Side-chain variants of a minibinder against a bacterial GIY-YIG domain-containing protein

The site on this bacterial GIY-YIG domain-containing protein posed a problem of mixed chemistry. Nonpolar side chains from its helices and their connecting loop lay between an arginine on one side and a row of glutamates on the other. A binder had to cover a greasy surface while accommodating charged groups that are costly to remove from water.

Target sequence: MAAEAAPVAAKGARRPREKRHHHHVYVVELADQVWNEPRFRKANPDYRLGMPFVYVGMTGLDPDLRFDKHKAGIQANRFVFDYGLRLLPRLYEVYNPMPYEAAREMEVELAIGLREAGYGVWQA

Starting binder, 67 residues: MTEREDLELLLQLARKLLRRARAAARRHRRAAGGAQTPAAREQDRRDAATIASYEQRIRILIQLLAQ

Modelled complex:
Amino acid sequence: MAAEAAPVAAKGARRPREKRHHHHVYVVELADQVWNEPRFRKANPDYRLGMPFVYVGMTGLDPDLRFDKHKAGIQANRFVFDYGLRLLPRLYEVYNPMPYEAAREMEVELAIGLREAGYGVWQA
Amino acid sequence: MTEREDLELLLQLARKLLRRARAAARRHRRAAGGAQTPAAREQDRRDAATIASYEQRIRILIQLLAQ
């Protein structure tokens, strides 16, 4: 009776980081005209005159790809579709990538923090 | 806002989230009651990874602010 020999496993192989670190937060600059939207103003009672307007989101995609999908109207947020100008990587790139739950939490907290700093913010 | 002000905002946020992550880890350990089940060990591993991630982000932000 012959049994196939078990392969000799390489013992030194290091377990990579958990593969669920593939979610991203991102921030989109919005055109000033977004302030004409009553829903946007109501969401920003503490807006400080002169501060930028932004959208904060989370995605399992590369933020560049997610932004392109918004601008193409594909599963798009209305404010990003209508007013989105560009990504602002300086406000988020240090945090990426993250696990899904961390990215979801960061999306909320980044929006809060930006509002506290006087930004006009729409959160997904 | 200036680049420095942006970095300071991000640092304060990361510190807030680190505090919350540490508090959450303490709650999870209490909920496990000292049990060493596979589920409890997995939760400990996830909590430690989250904490380490925020600690690393904070170090990076401090370095950027020191430039």

All structures and outcomes were computed from models of the interface, and none was measured. Each variant was compared with the parent, the highest-ranking design at that point.

In the starting model, the binder's first helix laid Leu9, Leu10, Leu13 and Leu17 against the target. Its Asp6 formed a salt bridge with target Arg90, while its Lys16 and Arg20 paired with target glutamates. From the second helix, Arg57 hydrogen-bonded to the target backbone, and Ile60 and Leu61 rested against target Val94.

(1) The L13H variant ranked far lower than the parent. Leu13, in the binder's first helix, had lain against target Glu109 and Leu110, whereas the histidine variant could not be placed reliably on the target. A polar, rigid imidazole was probably a poor substitute for an aliphatic side chain in the middle of the contact face.

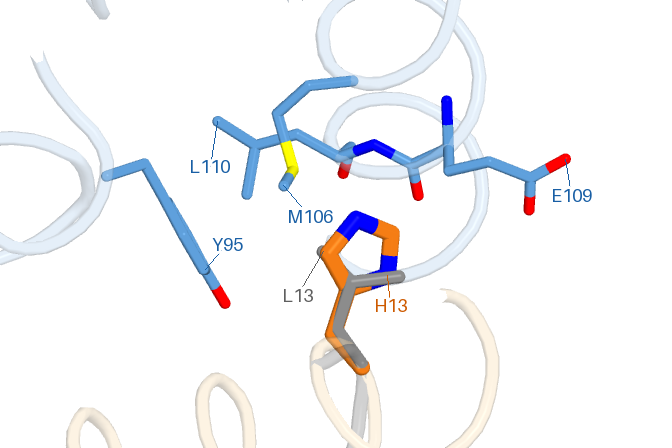
L13H, with the variant laid onto the parent's pose, showing the old side chain in gray, the new one in orange and target Tyr95, Met106, Glu109 and Leu110 in blue. These views use one predicted model apiece and draw its polar contacts as dashes; the text counts only contacts that most of the models share.

(2) Together, L17Q and L61F were predicted to destabilize the complex severely. Binder Leu17 had contacted target Glu105, Met106 and Glu109, and binder Leu61 had touched target Val94. No dependable binding arrangement emerged for the variant. Burying an amide at position 17 or fitting a larger ring at position 61 could each have been costly, but their effects were not separated. The starting design remained the parent.

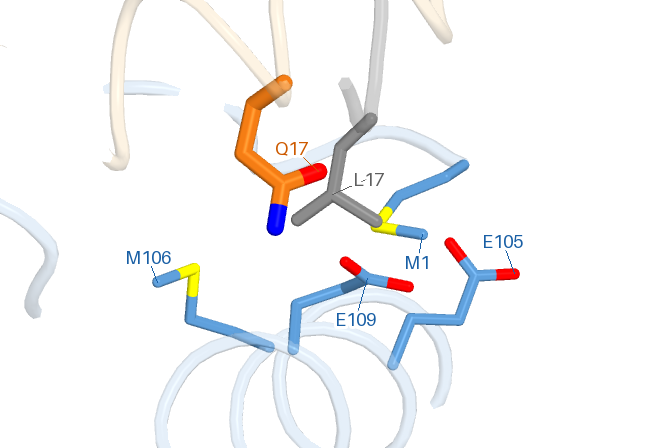
The L17Q mutation, with target Met1, Glu105, Met106 and Glu109.

(3) L9R ranked far higher and was carried forward. On the first helix, Leu9 had rested against target Gly113 and Leu114, while the arginine lay against target Ala117. Elsewhere, binder Arg46 gained a salt bridge with target Glu101. Arginine can offer its aliphatic stem to a surface while keeping its charge in water, and added positive charge may have suited the acidic target helix. Arg9 formed no salt bridge itself, however, and its contacts did not explain the size of the gain.

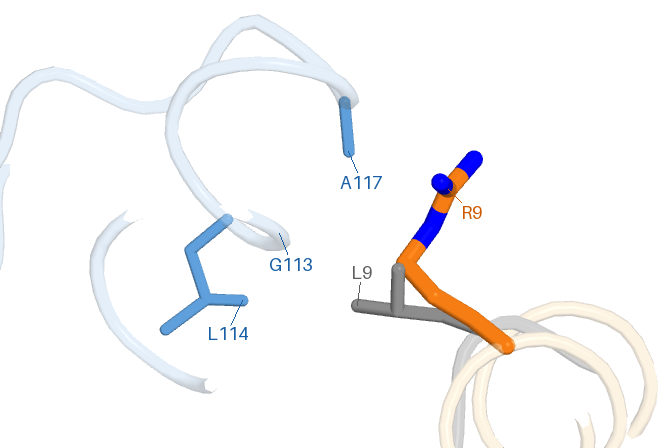
L9R beside target Gly113, Leu114 and Ala117.

(4) With R20H, the design ranked far lower, and the mutation was dropped. In the parent, binder Arg20 lay along target Glu109 and formed a salt bridge with it. After the substitution, the binder's placement became uncertain. Histidine is shorter and mostly uncharged at neutral pH, so it presumably lacked both the reach and the charge to engage the glutamates.

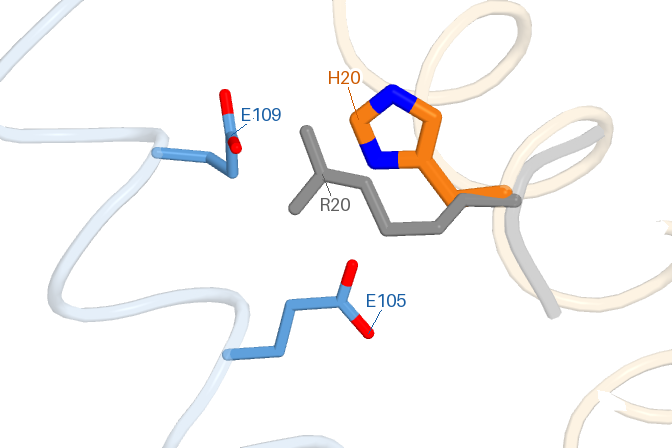
R20H near target Glu105 and Glu109.

(5) R57S was predicted to stabilize the complex greatly, and this variant became the parent. From the second helix, Arg57 had leaned against target Tyr95 and hydrogen-bonded to the backbone of target Val94, Tyr95, Asn96 and Pro97. Serine kept only the bond to Val94. Binder Arg45 and Ala49 gained contact with the target's own Arg20, while binder Glu3 lost its packing against target Arg90. The smaller residue may have let the helix settle more comfortably, which would mean that the arginine's hydrogen bonds had not repaid the cost of accommodating it.

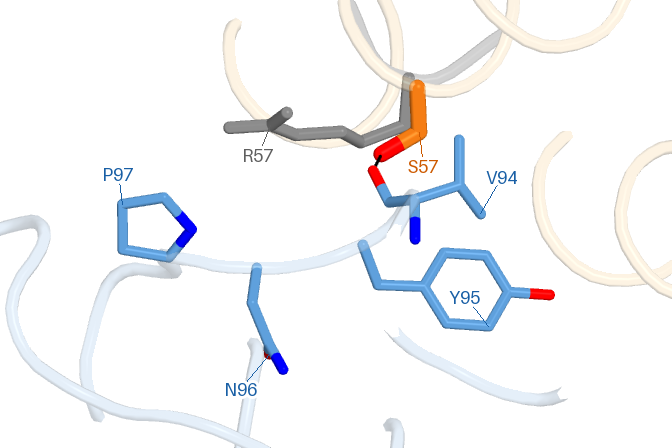
R57S with target Val94, Tyr95, Asn96 and Pro97.

(6) The combination of D6I and R9L ranked higher, and both mutations were retained. At position 6 of the first helix, isoleucine gave up the aspartate's salt bridge with target Arg90 but stayed against target Leu91. The restored Leu9 touched target Gly113 in place of Ala117. Binder Met1, Lys16 and Thr50 gained packing against target Tyr119, Glu109 and Ala102, respectively. Binder Leu13 lost contact with target Met106, and binder Glu42 and Ala49 parted from target Arg20. A nonpolar neighbor for Leu91 plausibly outweighed the lost ion pair, but neither mutation was tested alone in this parent.

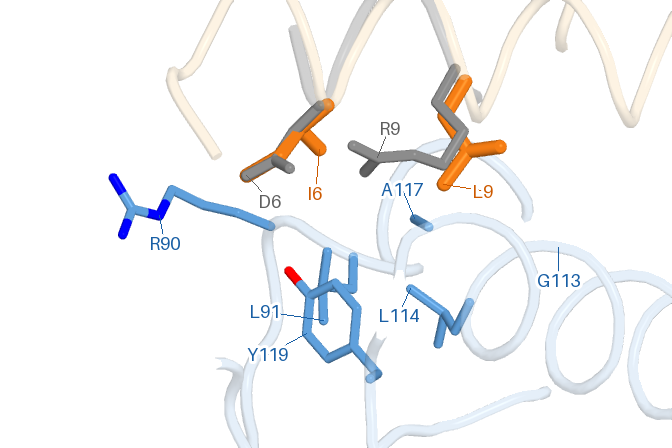
D6I and R9L, with target Arg90, Leu91, Gly113, Leu114, Ala117 and Tyr119.

(7) R45V left the ranking essentially unchanged and was not adopted. In this parent, Arg45 on the second helix had no persistent contact with the target, and neither did the valine that replaced it. That probably explained why a large change in size and charge mattered so little.

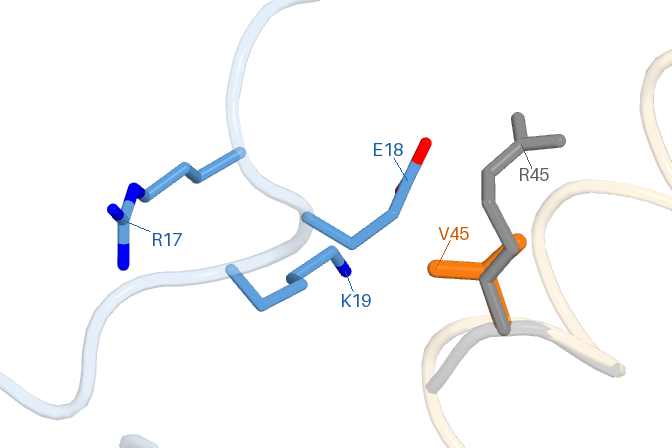
R45V, shown with target Arg17, Glu18 and Lys19.

(8) The I60V variant ranked about level with the parent, which was kept. Both residues met target Val94 from the second helix. Valine preserves the branched, nonpolar shape of isoleucine, and the missing carbon was apparently dispensable.

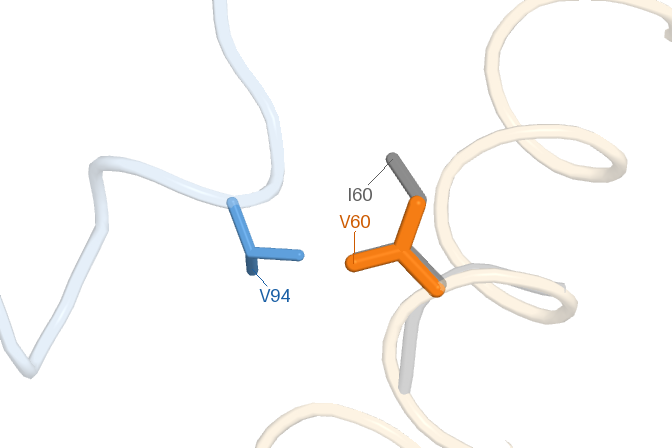
I60V next to target Val94.

(9) A14V was predicted neither to stabilize nor to destabilize the complex appreciably. Ala14 on the first helix had only grazed target Tyr95 and Met106, and valine made fuller contact with both. However, binder Leu13 exchanged target Glu109 for Gly113, and binder Tyr54 lost contact with Met106. The added bulk seemed merely to redistribute the packing, and alanine was retained.

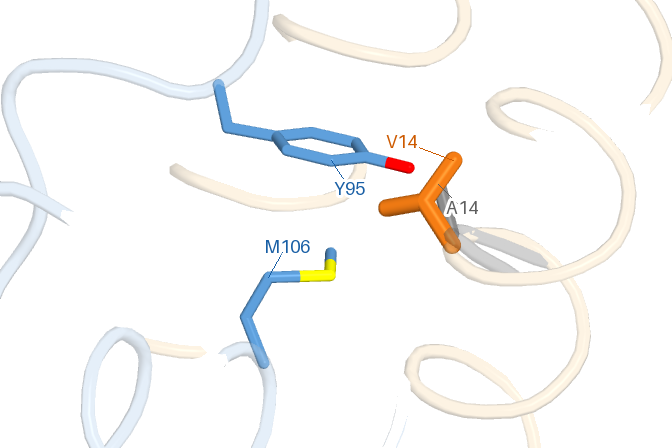
A14V with target Tyr95 and Met106.

(10) M1V made no clear difference to the ranking and was set aside. At the binder's N-terminus, methionine had touched target Tyr119, whereas valine touched target Met51. Chain ends are often mobile, so these nonpolar contacts may have been interchangeable.

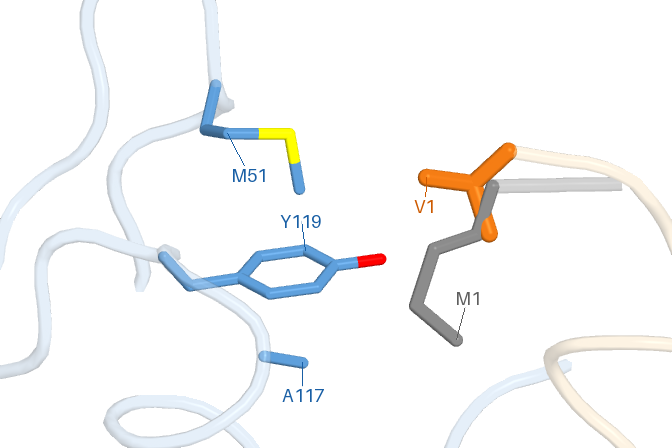
M1V near target Met51, Ala117 and Tyr119.

(11) The L10M variant ranked about the same as the parent. Leu10 on the first helix had contacted target Leu91 and Tyr95, with a backbone hydrogen bond to the latter. Methionine preserved these interactions and also reached target Tyr92 and Val94. The cost of ordering a more flexible side chain may have offset the wider contact, and leucine stayed.

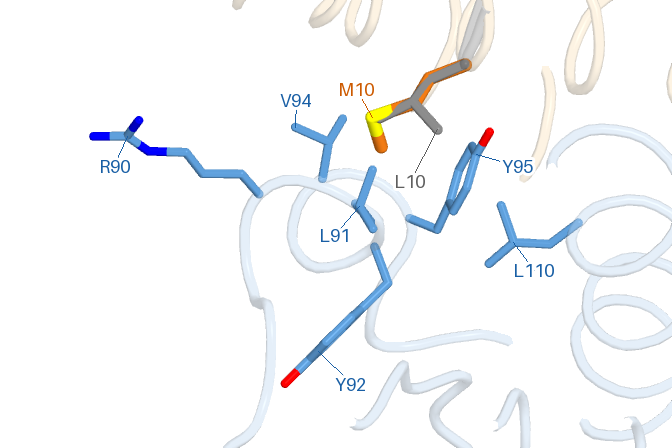
L10M among target Arg90, Leu91, Tyr92, Val94, Tyr95 and Leu110.

(12) Pairing K16Q with S57R was predicted to destabilize the complex greatly, and neither mutation was kept. Binder Lys16 had lain against target Glu109 in a salt bridge, which glutamine replaced with a hydrogen bond. Binder Ser57 had touched target Tyr95 in this parent; arginine did so too and regained its backbone bonds from target Val94 through Pro97. Meanwhile, binder Arg20 lost its salt bridge with target Glu105, and binder Thr50 and Ser53 lost contact with target Ala102 and Pro99, respectively. Variant 5 made Arg57 the likelier cause, perhaps by propping the second helix away, although a contribution from K16Q could not be excluded.

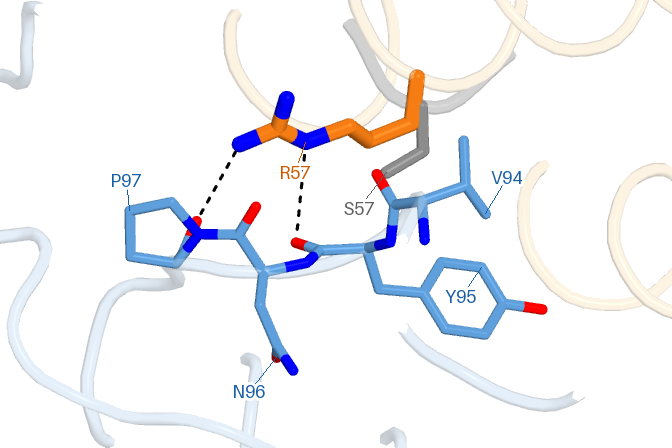
The S57R mutation, with target Val94, Tyr95, Asn96 and Pro97.

(13) With I60M, the ranking held steady and the parent was unchanged. Methionine contacted target Val94, as isoleucine and valine had. This second-helix position appeared to accept aliphatic side chains of varied length and branching.

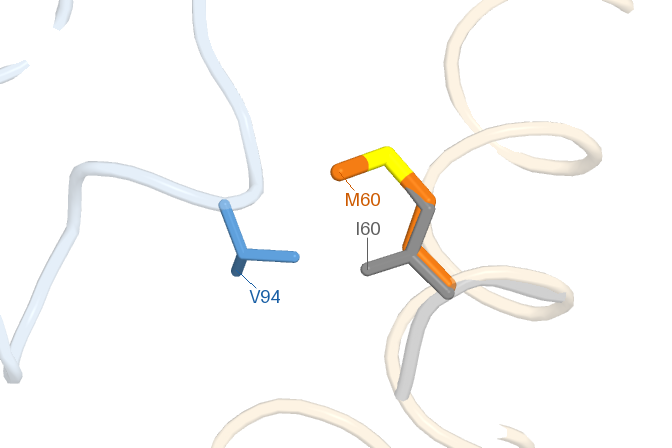
I60M beside target Val94.

(14) A variant carrying K16N and A49T ranked on a par with the parent and was not carried forward. Binder Asn16 hydrogen-bonded to target Glu109 in place of the lysine's salt bridge, and Thr49 on the second helix touched target Pro99 as alanine had. Binder Met1 and Leu13 gained contacts with target Met51 and Gly113, respectively. Unless A49T compensated for a loss, the charge at position 16 was dispensable, consistent with Arg57 being the main liability in variant 12.

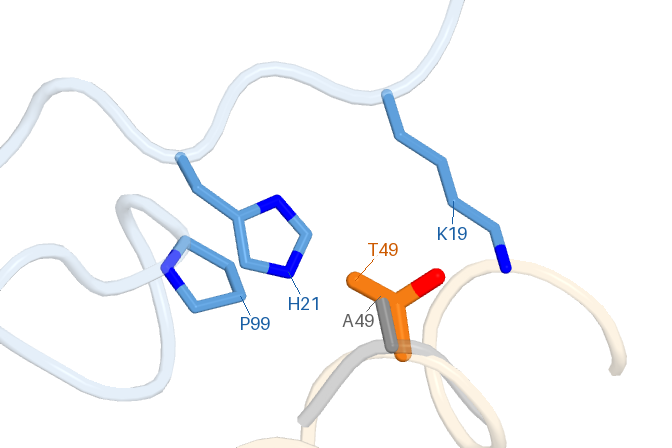
The A49T mutation, with target Lys19, His21 and Pro99.

(15) I6M had little effect on predicted stability, so isoleucine remained. Methionine maintained the first helix's contact with target Leu91 and added one with target Arg90. Either nonpolar side chain seemed sufficient to cover Leu91.

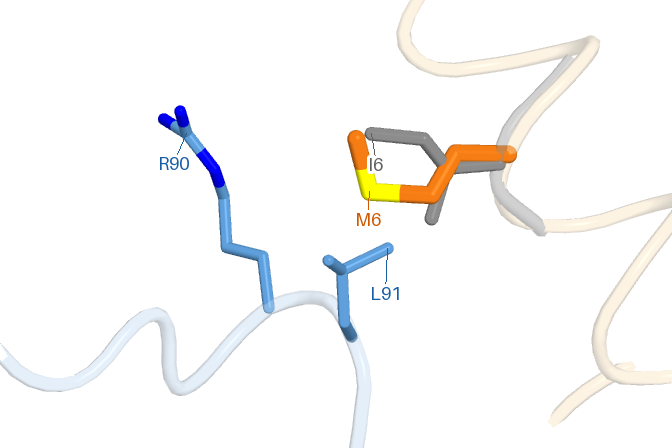
I6M with target Arg90 and Leu91.

(16) T50V and Y54F together ranked about equal to the parent and were not adopted. On the second helix, Val50 contacted target Ala102 as threonine had. Phe54 preserved the tyrosine's packing against target Met98, Ala102 and Met106 but lost its hydrogen bond to the Ala102 backbone. Shape probably mattered more here than the hydroxyl groups, although opposing effects could have canceled.

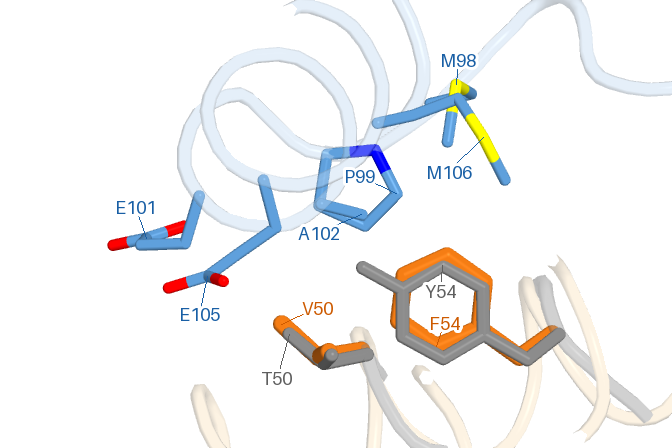
T50V and Y54F, with target Met98, Pro99, Glu101, Ala102, Glu105 and Met106.

The best design overall was variant 6, which ranked far higher than the start and had a confidently predicted interface. It differed from the start only by D6I and R57S, because position 9 had returned to leucine.

Final sequence: MTEREILELLLQLARKLLRRARAAARRHRRAAGGAQTPAAREQDRRDAATIASYEQSIRILIQLLAQ

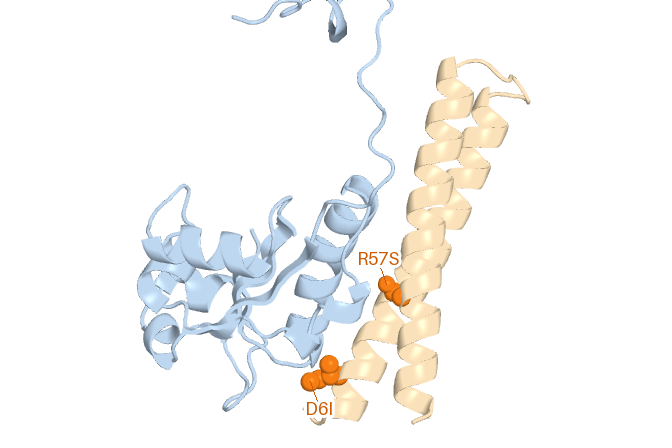
The final complex, with the target in pale blue, the binder in pale orange and the side chains changed by D6I and R57S as orange spheres.

The predictions favored a nonpolar face on the binder's first helix, with isoleucine or methionine at position 6 against target Leu91, leucine or methionine at position 10 against target Leu91 and Tyr95, and leucines at positions 13 and 17 along the target helix spanning Glu105 to Leu110. They also favored a long, positive side chain at binder position 20 to meet target Glu105 and Glu109, while the charge at position 16 appeared less important. Position 9 remained unresolved, since arginine ranked far higher on its own but was never combined with Ile6.

On the second helix, the models favored a small serine at position 57 beside target Tyr95. They accepted tyrosine or phenylalanine at position 54 over target Met98, Ala102 and Met106, and several aliphatic residues at position 60 against target Val94. Changes at binder positions 1, 14 and 45 offered no advantage. The choices to avoid, according to the predictions, were histidine at position 13 or 20, Gln17 combined with Phe61, and arginine at position 57, despite its hydrogen bonds to the target backbone.